# Side-chain substitutions in a minibinder against an Omnitrophota cytotoxin

Target, a cytotoxin from unclassified Candidatus Omnitrophota (possibly a single domain of it): MKNKKVVLSKTYEKAFARLPKEIREAAYEKIAFFLKDPSHPSLRVKKIKGTSYVWEMSVTMNYRITLQIGEDEVILRTTGTHDILRTR

Starting minibinder, 94 residues: MSETSEDAARAIVRLLVDDEDDVREVIEAHRRYPDGEDVDELLRAWAEAFPSGRLKRRLEENADEVRRVLRRYRDSGVSFDAIVLYVVIFLAQR

The site on the target combines strand residues V6, V7 and L8 with a helical surface that includes F16, Y28, I31 and L35. Charged residues such as E13, R24, E25 and E29 accompany these largely nonpolar side chains. The binder meets the site mainly with its second and fifth helices.

Nothing here is measured, as both structures and binding outcomes are computational predictions. Each candidate is compared with its parent, the best design up to that point.

## Candidate 1: I89->V

If we introduce I89->V, the prediction is much looser binding. In the binder's fifth helix, isoleucine rests against target V6 and L35, and valine, one carbon smaller, still reaches both. Elsewhere, binder L85 loses touch with target F16, and binder D81 stops packing against target R24. The local contacts do not explain so large a penalty. The parent stays.

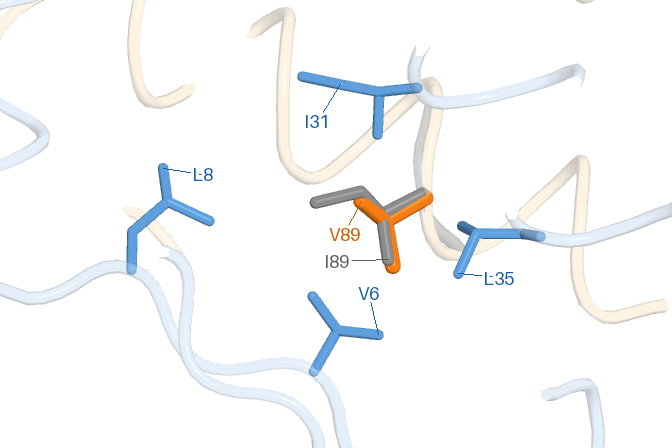
I89->V beside target V6, L8, I31 and L35, with the old side chain gray, the new one orange and target residues blue. Dashes in these pictures mark polar contacts in a single prediction; a bond that most other predictions lack is treated as absent in the text.

## Candidate 2: L85->V

The L85->V variant, built from the same parent, is predicted to be the weaker binder. One turn earlier in the fifth helix, L85 nestles among target L8, Y12, F16, Y28 and I31. Valine no longer reaches Y12 or I31, and probably leaves this hydrophobic pocket underfilled. Leucine is retained.

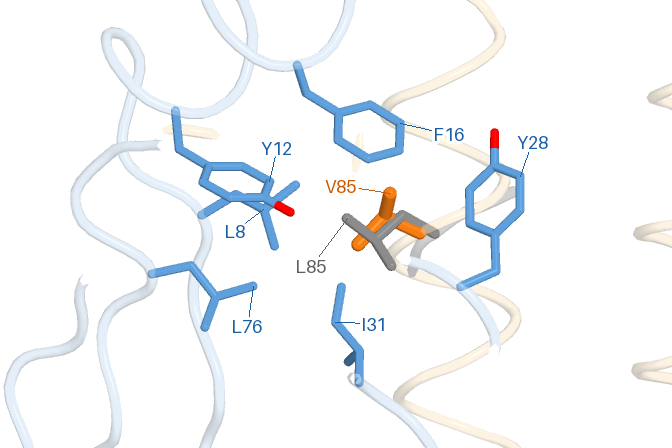
L85->V among target L8, Y12, F16, Y28, I31 and L76.

## Candidate 3: A11->E

The A11->E variant, set against the parent, is a stronger binder in the model. Position 11 lies in the binder's first helix, and neither alanine nor glutamate makes lasting contact with the target, so the contacts offer no explanation. This candidate becomes the parent.

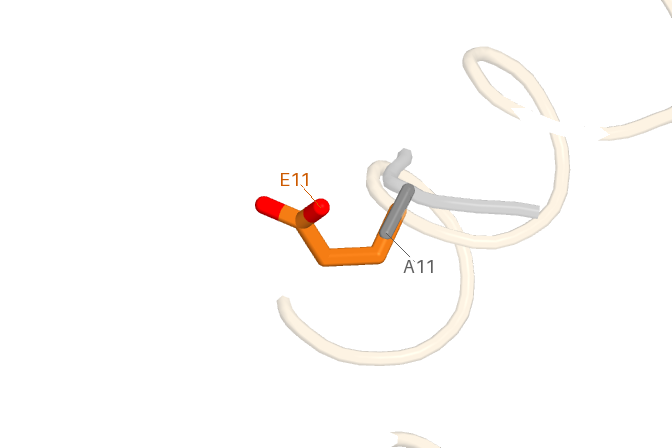
A11->E, with no target residue near enough to draw.

## Candidate 4: Y86->R

Here Y86->R is examined. Predicted binding is greatly diminished by it. From the fifth helix, the tyrosine lies against target L8 and hydrogen-bonds to its backbone. Arginine still touches L8 but bonds to the backbone of target V6 instead, while binder S5 and R31 lose their hydrogen bonds to target E13 and K21. A flexible, charged chain may fit this strand less well than a rigid ring. The substitution is dropped.

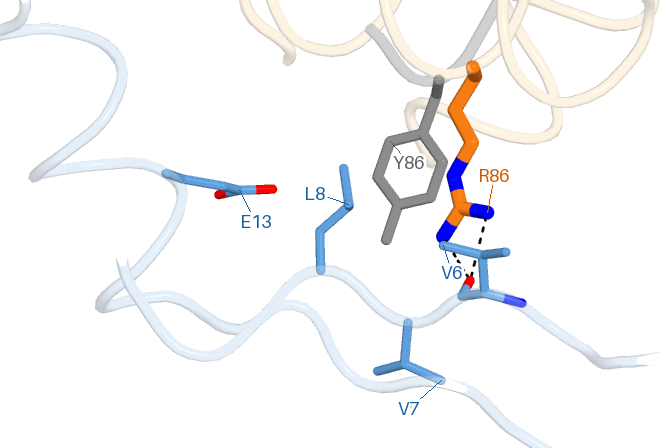
Y86->R beside target V6, V7, L8 and E13.

## Candidate 5: E37->G

Relative to the parent, E37->G strengthens the computed association with the target. This binder loop position has no persistent partner on the target before or after. Glycine tolerates unusual backbone angles and might ease the loop, though that is conjecture. The new parent carries both A11->E and E37->G.

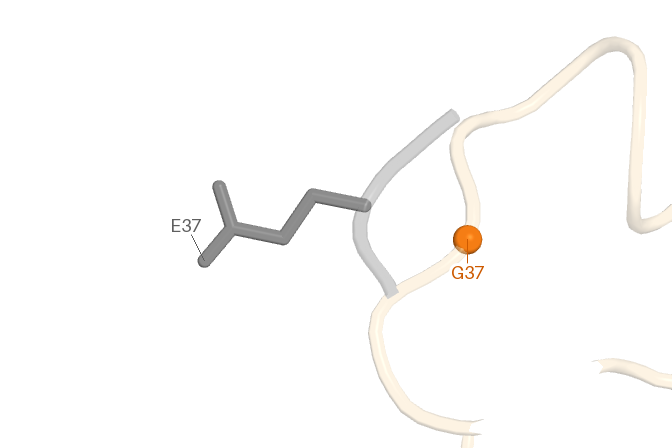
E37->G, with no target residue within drawing range.

## Candidate 6: Y86->R

If we introduce Y86->R into this new parent, we see looser predicted binding. Arginine again trades the backbone hydrogen bond at target L8 for one at V6, and it lacks the tyrosine's contact with target V7. The penalty is less severe this time, but both backgrounds suggest that the new bond is a poor replacement. Tyrosine stays.

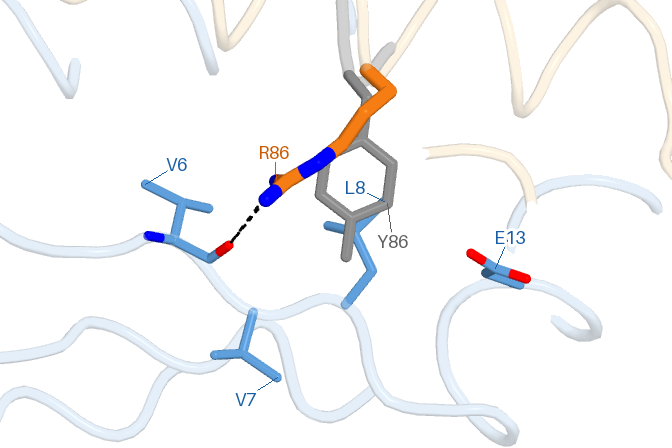
Y86->R near target V6, V7, L8 and E13.

## Candidate 7: S5->A, A82->R and V84->Q

The variant with S5->A, A82->R and V84->Q is, by prediction, much weaker than its parent. In the first helix, alanine removes the serine's hydrogen bond to target E13. In the fifth, R82 adds a salt bridge to E13 where alanine only packed, while Q84 merely grazes target Y28, which valine lay against. Binder D81 also loses its salt bridge to target R24. The new charge pair does not rescue the combination, and the blame cannot be divided. All three are discarded.

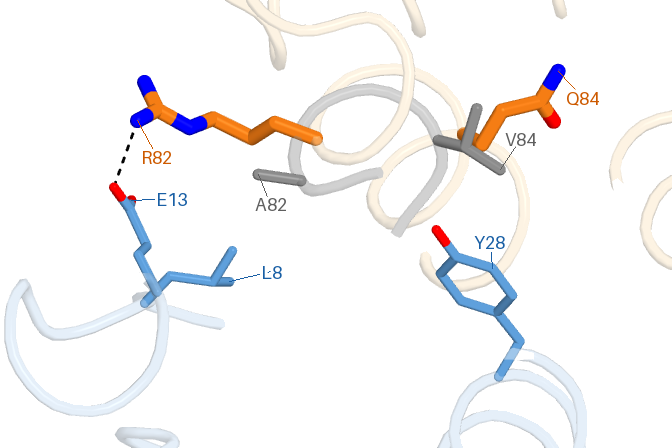
A82->R and V84->Q with target L8, E13 and Y28.

## Candidate 8: I89->A

The I89->A variant, set against the parent, is expected to bind more weakly. Alanine keeps the isoleucine's contact with target V6 but falls short of L35. Both smaller residues tried here lose ground, suggesting that isoleucine's bulk is useful. Yet valine's penalty, on an earlier parent, was larger, so size alone is an incomplete account. I89 remains.

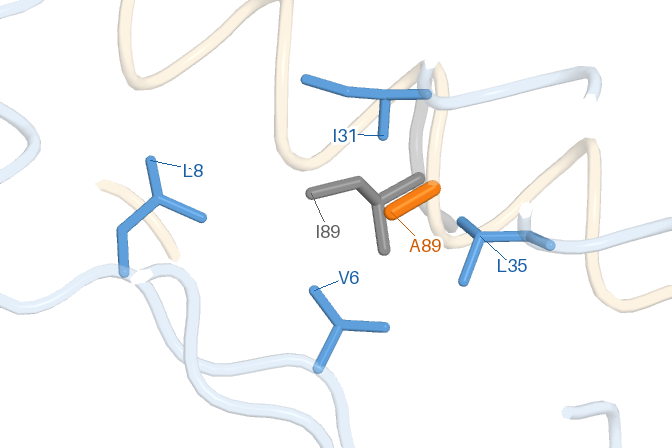
I89->A beside target V6, L8, I31 and L35.

## Candidate 9: L85->R

Here L85->R is examined. Modelled binding is sharply diminished by it. The variant yields no reliable bound arrangement, so its contacts cannot be described. Burying a charge in the leucine's pocket around target F16 and I31 would probably be costly. Taken with the valine result, this suggests a need for both sufficient length and nonpolar character. The parent stands.

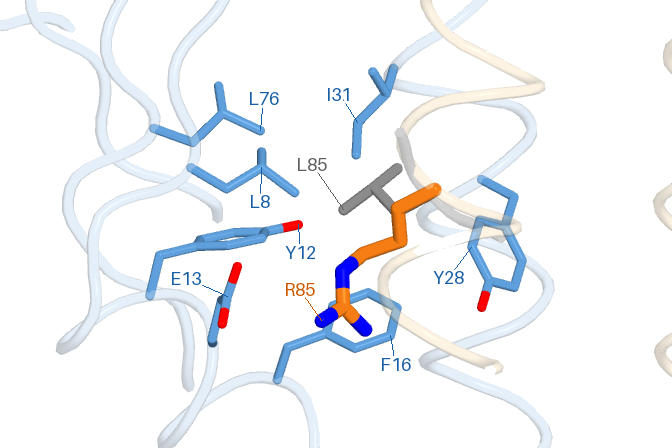
L85->R with target L8, Y12, E13, F16, Y28, I31 and L76.

## Candidate 10: Q93->E

Relative to the parent, Q93->E weakens the predicted association. At the end of the fifth helix, glutamine hydrogen-bonds to the backbone of target M1 and K4, whereas glutamate bonds to that of V6. An amide can both donate and accept hydrogen bonds, while a carboxylate only accepts, which may explain the shift. Binder R94 also lets go of target K2. Glutamine is kept.

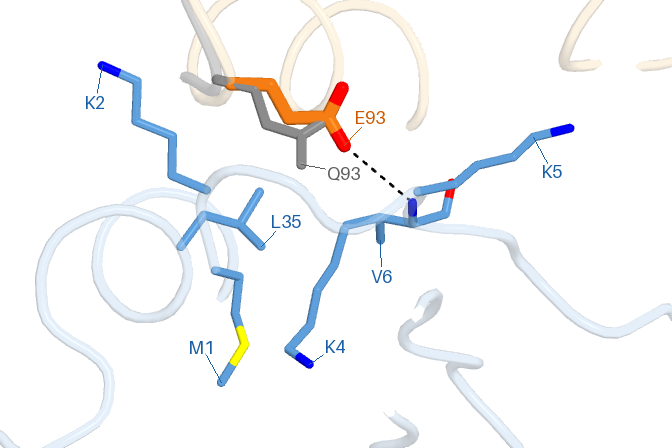
Q93->E with target M1, K2, K4, K5, V6 and L35.

## Candidate 11: Y86->L

If we introduce Y86->L, the model gives far looser binding. Leucine still rests on target L8, but it loses V7 and has no hydroxyl to offer the L8 backbone. Since arginine also falls short, the strand appears to favor tyrosine's combination of a broad ring and a well-placed polar tip. The parent is unchanged.

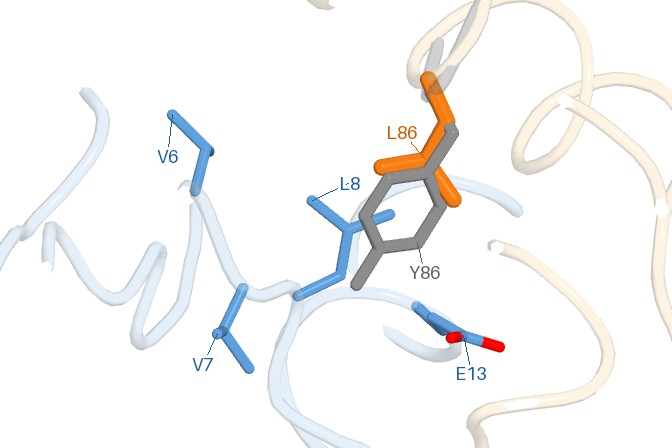
Y86->L beside target V6, V7, L8 and E13.

## Candidate 12: E20->N, H30->K and V84->A

Built from the parent, the variant with E20->N, H30->K and V84->A is computed to be much the weaker binder. Neutral N20 gives up the salt bridges that the parent's glutamate makes with target K2 and K36. K30 in the second helix and A84 in the fifth both still touch target Y28, though they may cover its ring less well. The individual effects cannot be separated, and none of these substitutions is kept.

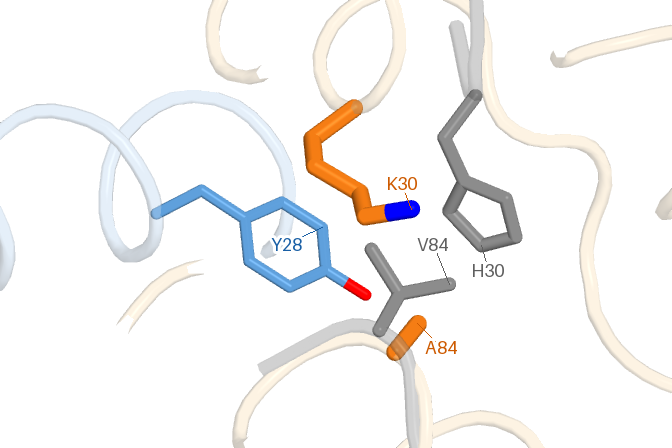
H30->K and V84->A around target Y28.

## Candidate 13: D81->S, Y86->L and I89->A

The variant with D81->S, Y86->L and I89->A, set against the parent, is a far weaker binder by prediction. All three positions lie in the fifth helix. S81 still touches target F16 but loses the aspartate's salt bridge to R24 and backbone hydrogen bond to Y28. L86 and A89 shed the same contacts as they do singly. Each of those two is unfavorable alone, so the cost of S81 remains unknown. The set is discarded.

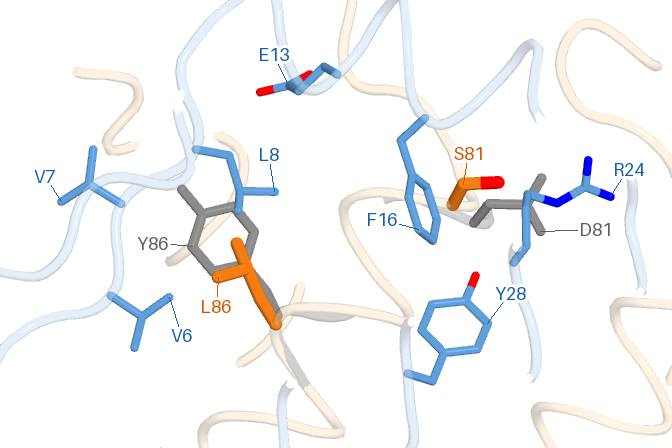
D81->S and Y86->L with target V6, V7, L8, E13, F16, R24 and Y28.

## Candidate 14: Y33->D

Here Y33->D is examined. Expected binding is greatly diminished by it. This loop residue's backbone hydrogen bond to target K21 disappears, as does the salt bridge from nearby binder D35 to target R24. Since aspartate has the same backbone atoms, the effect is probably indirect, and the ring may help hold the loop in position. Y33 stays.

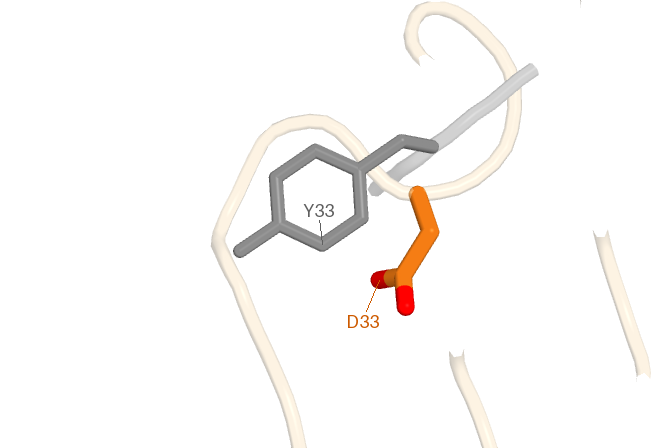
Y33->D, with no target residue close enough to show.

## Candidate 15: V84->K

Relative to the parent, V84->K greatly weakens the modelled association. Lysine touches target Y28 as valine does, but binder R31 loses its hydrogen bond to target K21 and salt bridge to target E25. A long, charged side chain may disturb the fit of the neighboring second helix. Glutamine and alanine also appear in weaker candidates, but only lysine is tested alone. Valine is retained.

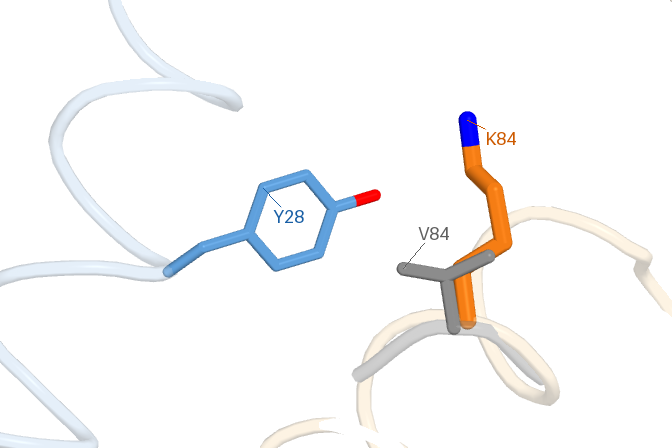
V84->K beside target Y28.

## Candidate 16: I27->R, V88->L and R94->W

If we introduce I27->R, V88->L and R94->W together, looser binding is predicted. In the second helix, I27 lies against target Y28 and E29, whereas arginine leaves them and sits near the like charge of target K2. In the fifth, L88 packs against target Y28, which valine only brushes. Terminal W94 loses the backbone hydrogen bond to K2, and binder R31 parts from target K21 and E25. Lost packing and repulsion may both contribute, but no substitution is isolated. The parent stays.

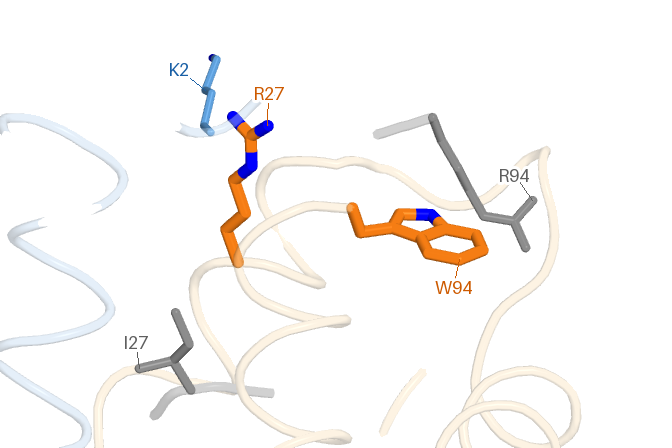
I27->R and R94->W with target K2, the old binder overlaid on the new pose.

## Candidate 17: E3->L, S76->A and A92->V

The variant with E3->L, S76->A and A92->V, built from the parent, is predicted to be the stronger binder. Position 3, in the opening loop, and position 76, in the fourth helix, make no sustained target contact before or after. In the fifth helix, A92 touches target A32, and the larger valine also reaches L35 and K36. Broader nonpolar packing is a plausible cause, but the credit belongs to the group. All three are carried forward.

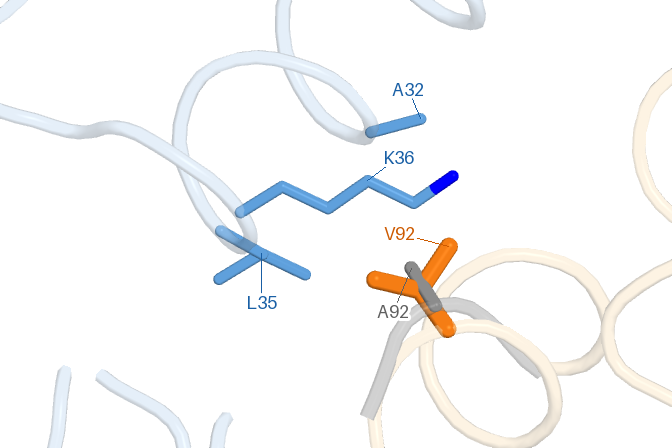
A92->V beside target A32, L35 and K36.

## Candidate 18: E20->Y

The E20->Y variant, set against this parent, is a roughly equivalent binder in the model. Glutamate in the second helix forms a salt bridge with target K36, while tyrosine finds no stable partner. The bridge seems to add little, perhaps because water competes for both charges. The parent is retained.

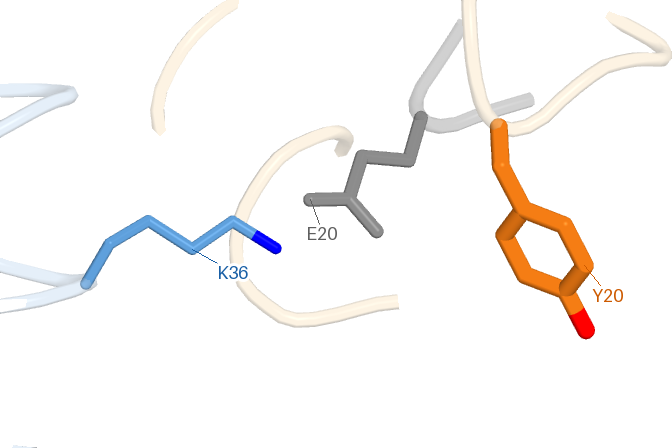
E20->Y with target K36.

## The resulting design and what the target favors

The best design is candidate 17, which carries E3->L, A11->E, E37->G, S76->A and A92->V. It is predicted to bind far better than the starting design, and its interface is modelled with confidence.

Final sequence: MSLTSEDAAREIVRLLVDDEDDVREVIEAHRRYPDGGDVDELLRAWAEAFPSGRLKRRLEENADEVRRVLRRYRDAGVSFDAIVLYVVIFLVQR

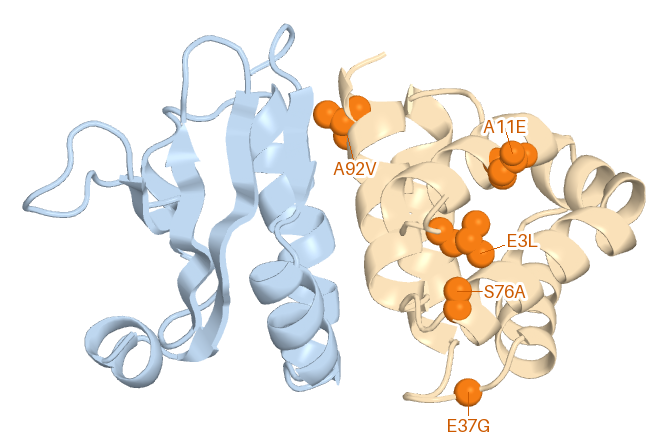
The whole final complex, with the target pale blue, the binder pale orange and side chains that differ from the start as orange spheres.

The predictions favor an interface carried by the binder's fifth helix. Position 85 suits leucine, which fills the pocket around target F16 and I31. Position 86 suits tyrosine, whose ring and hydroxyl engage the strand at target V7 and L8. Compact, nonpolar V84 lies against target Y28, I89 spans target V6 and L35, and the amide of Q93 meets the target's N-terminal backbone. Valine at 92 extends the packing, though its support comes from a combined change.

Around this core, binder D81 and D35 pair with target R24, and binder R31 with target E25 and E29, although their individual worth is untested. Binder Y33 is favored over aspartate, while position 20 tolerates losing its charge to tyrosine. Positions away from the target also matter, as A11->E and E37->G show, for reasons the contacts do not reveal.

The predictions argue against shrinking binder L85 or I89, placing a positive charge at 84, 85 or 86, giving up the tyrosine at 86 for leucine, or putting an acid at 33 or 93.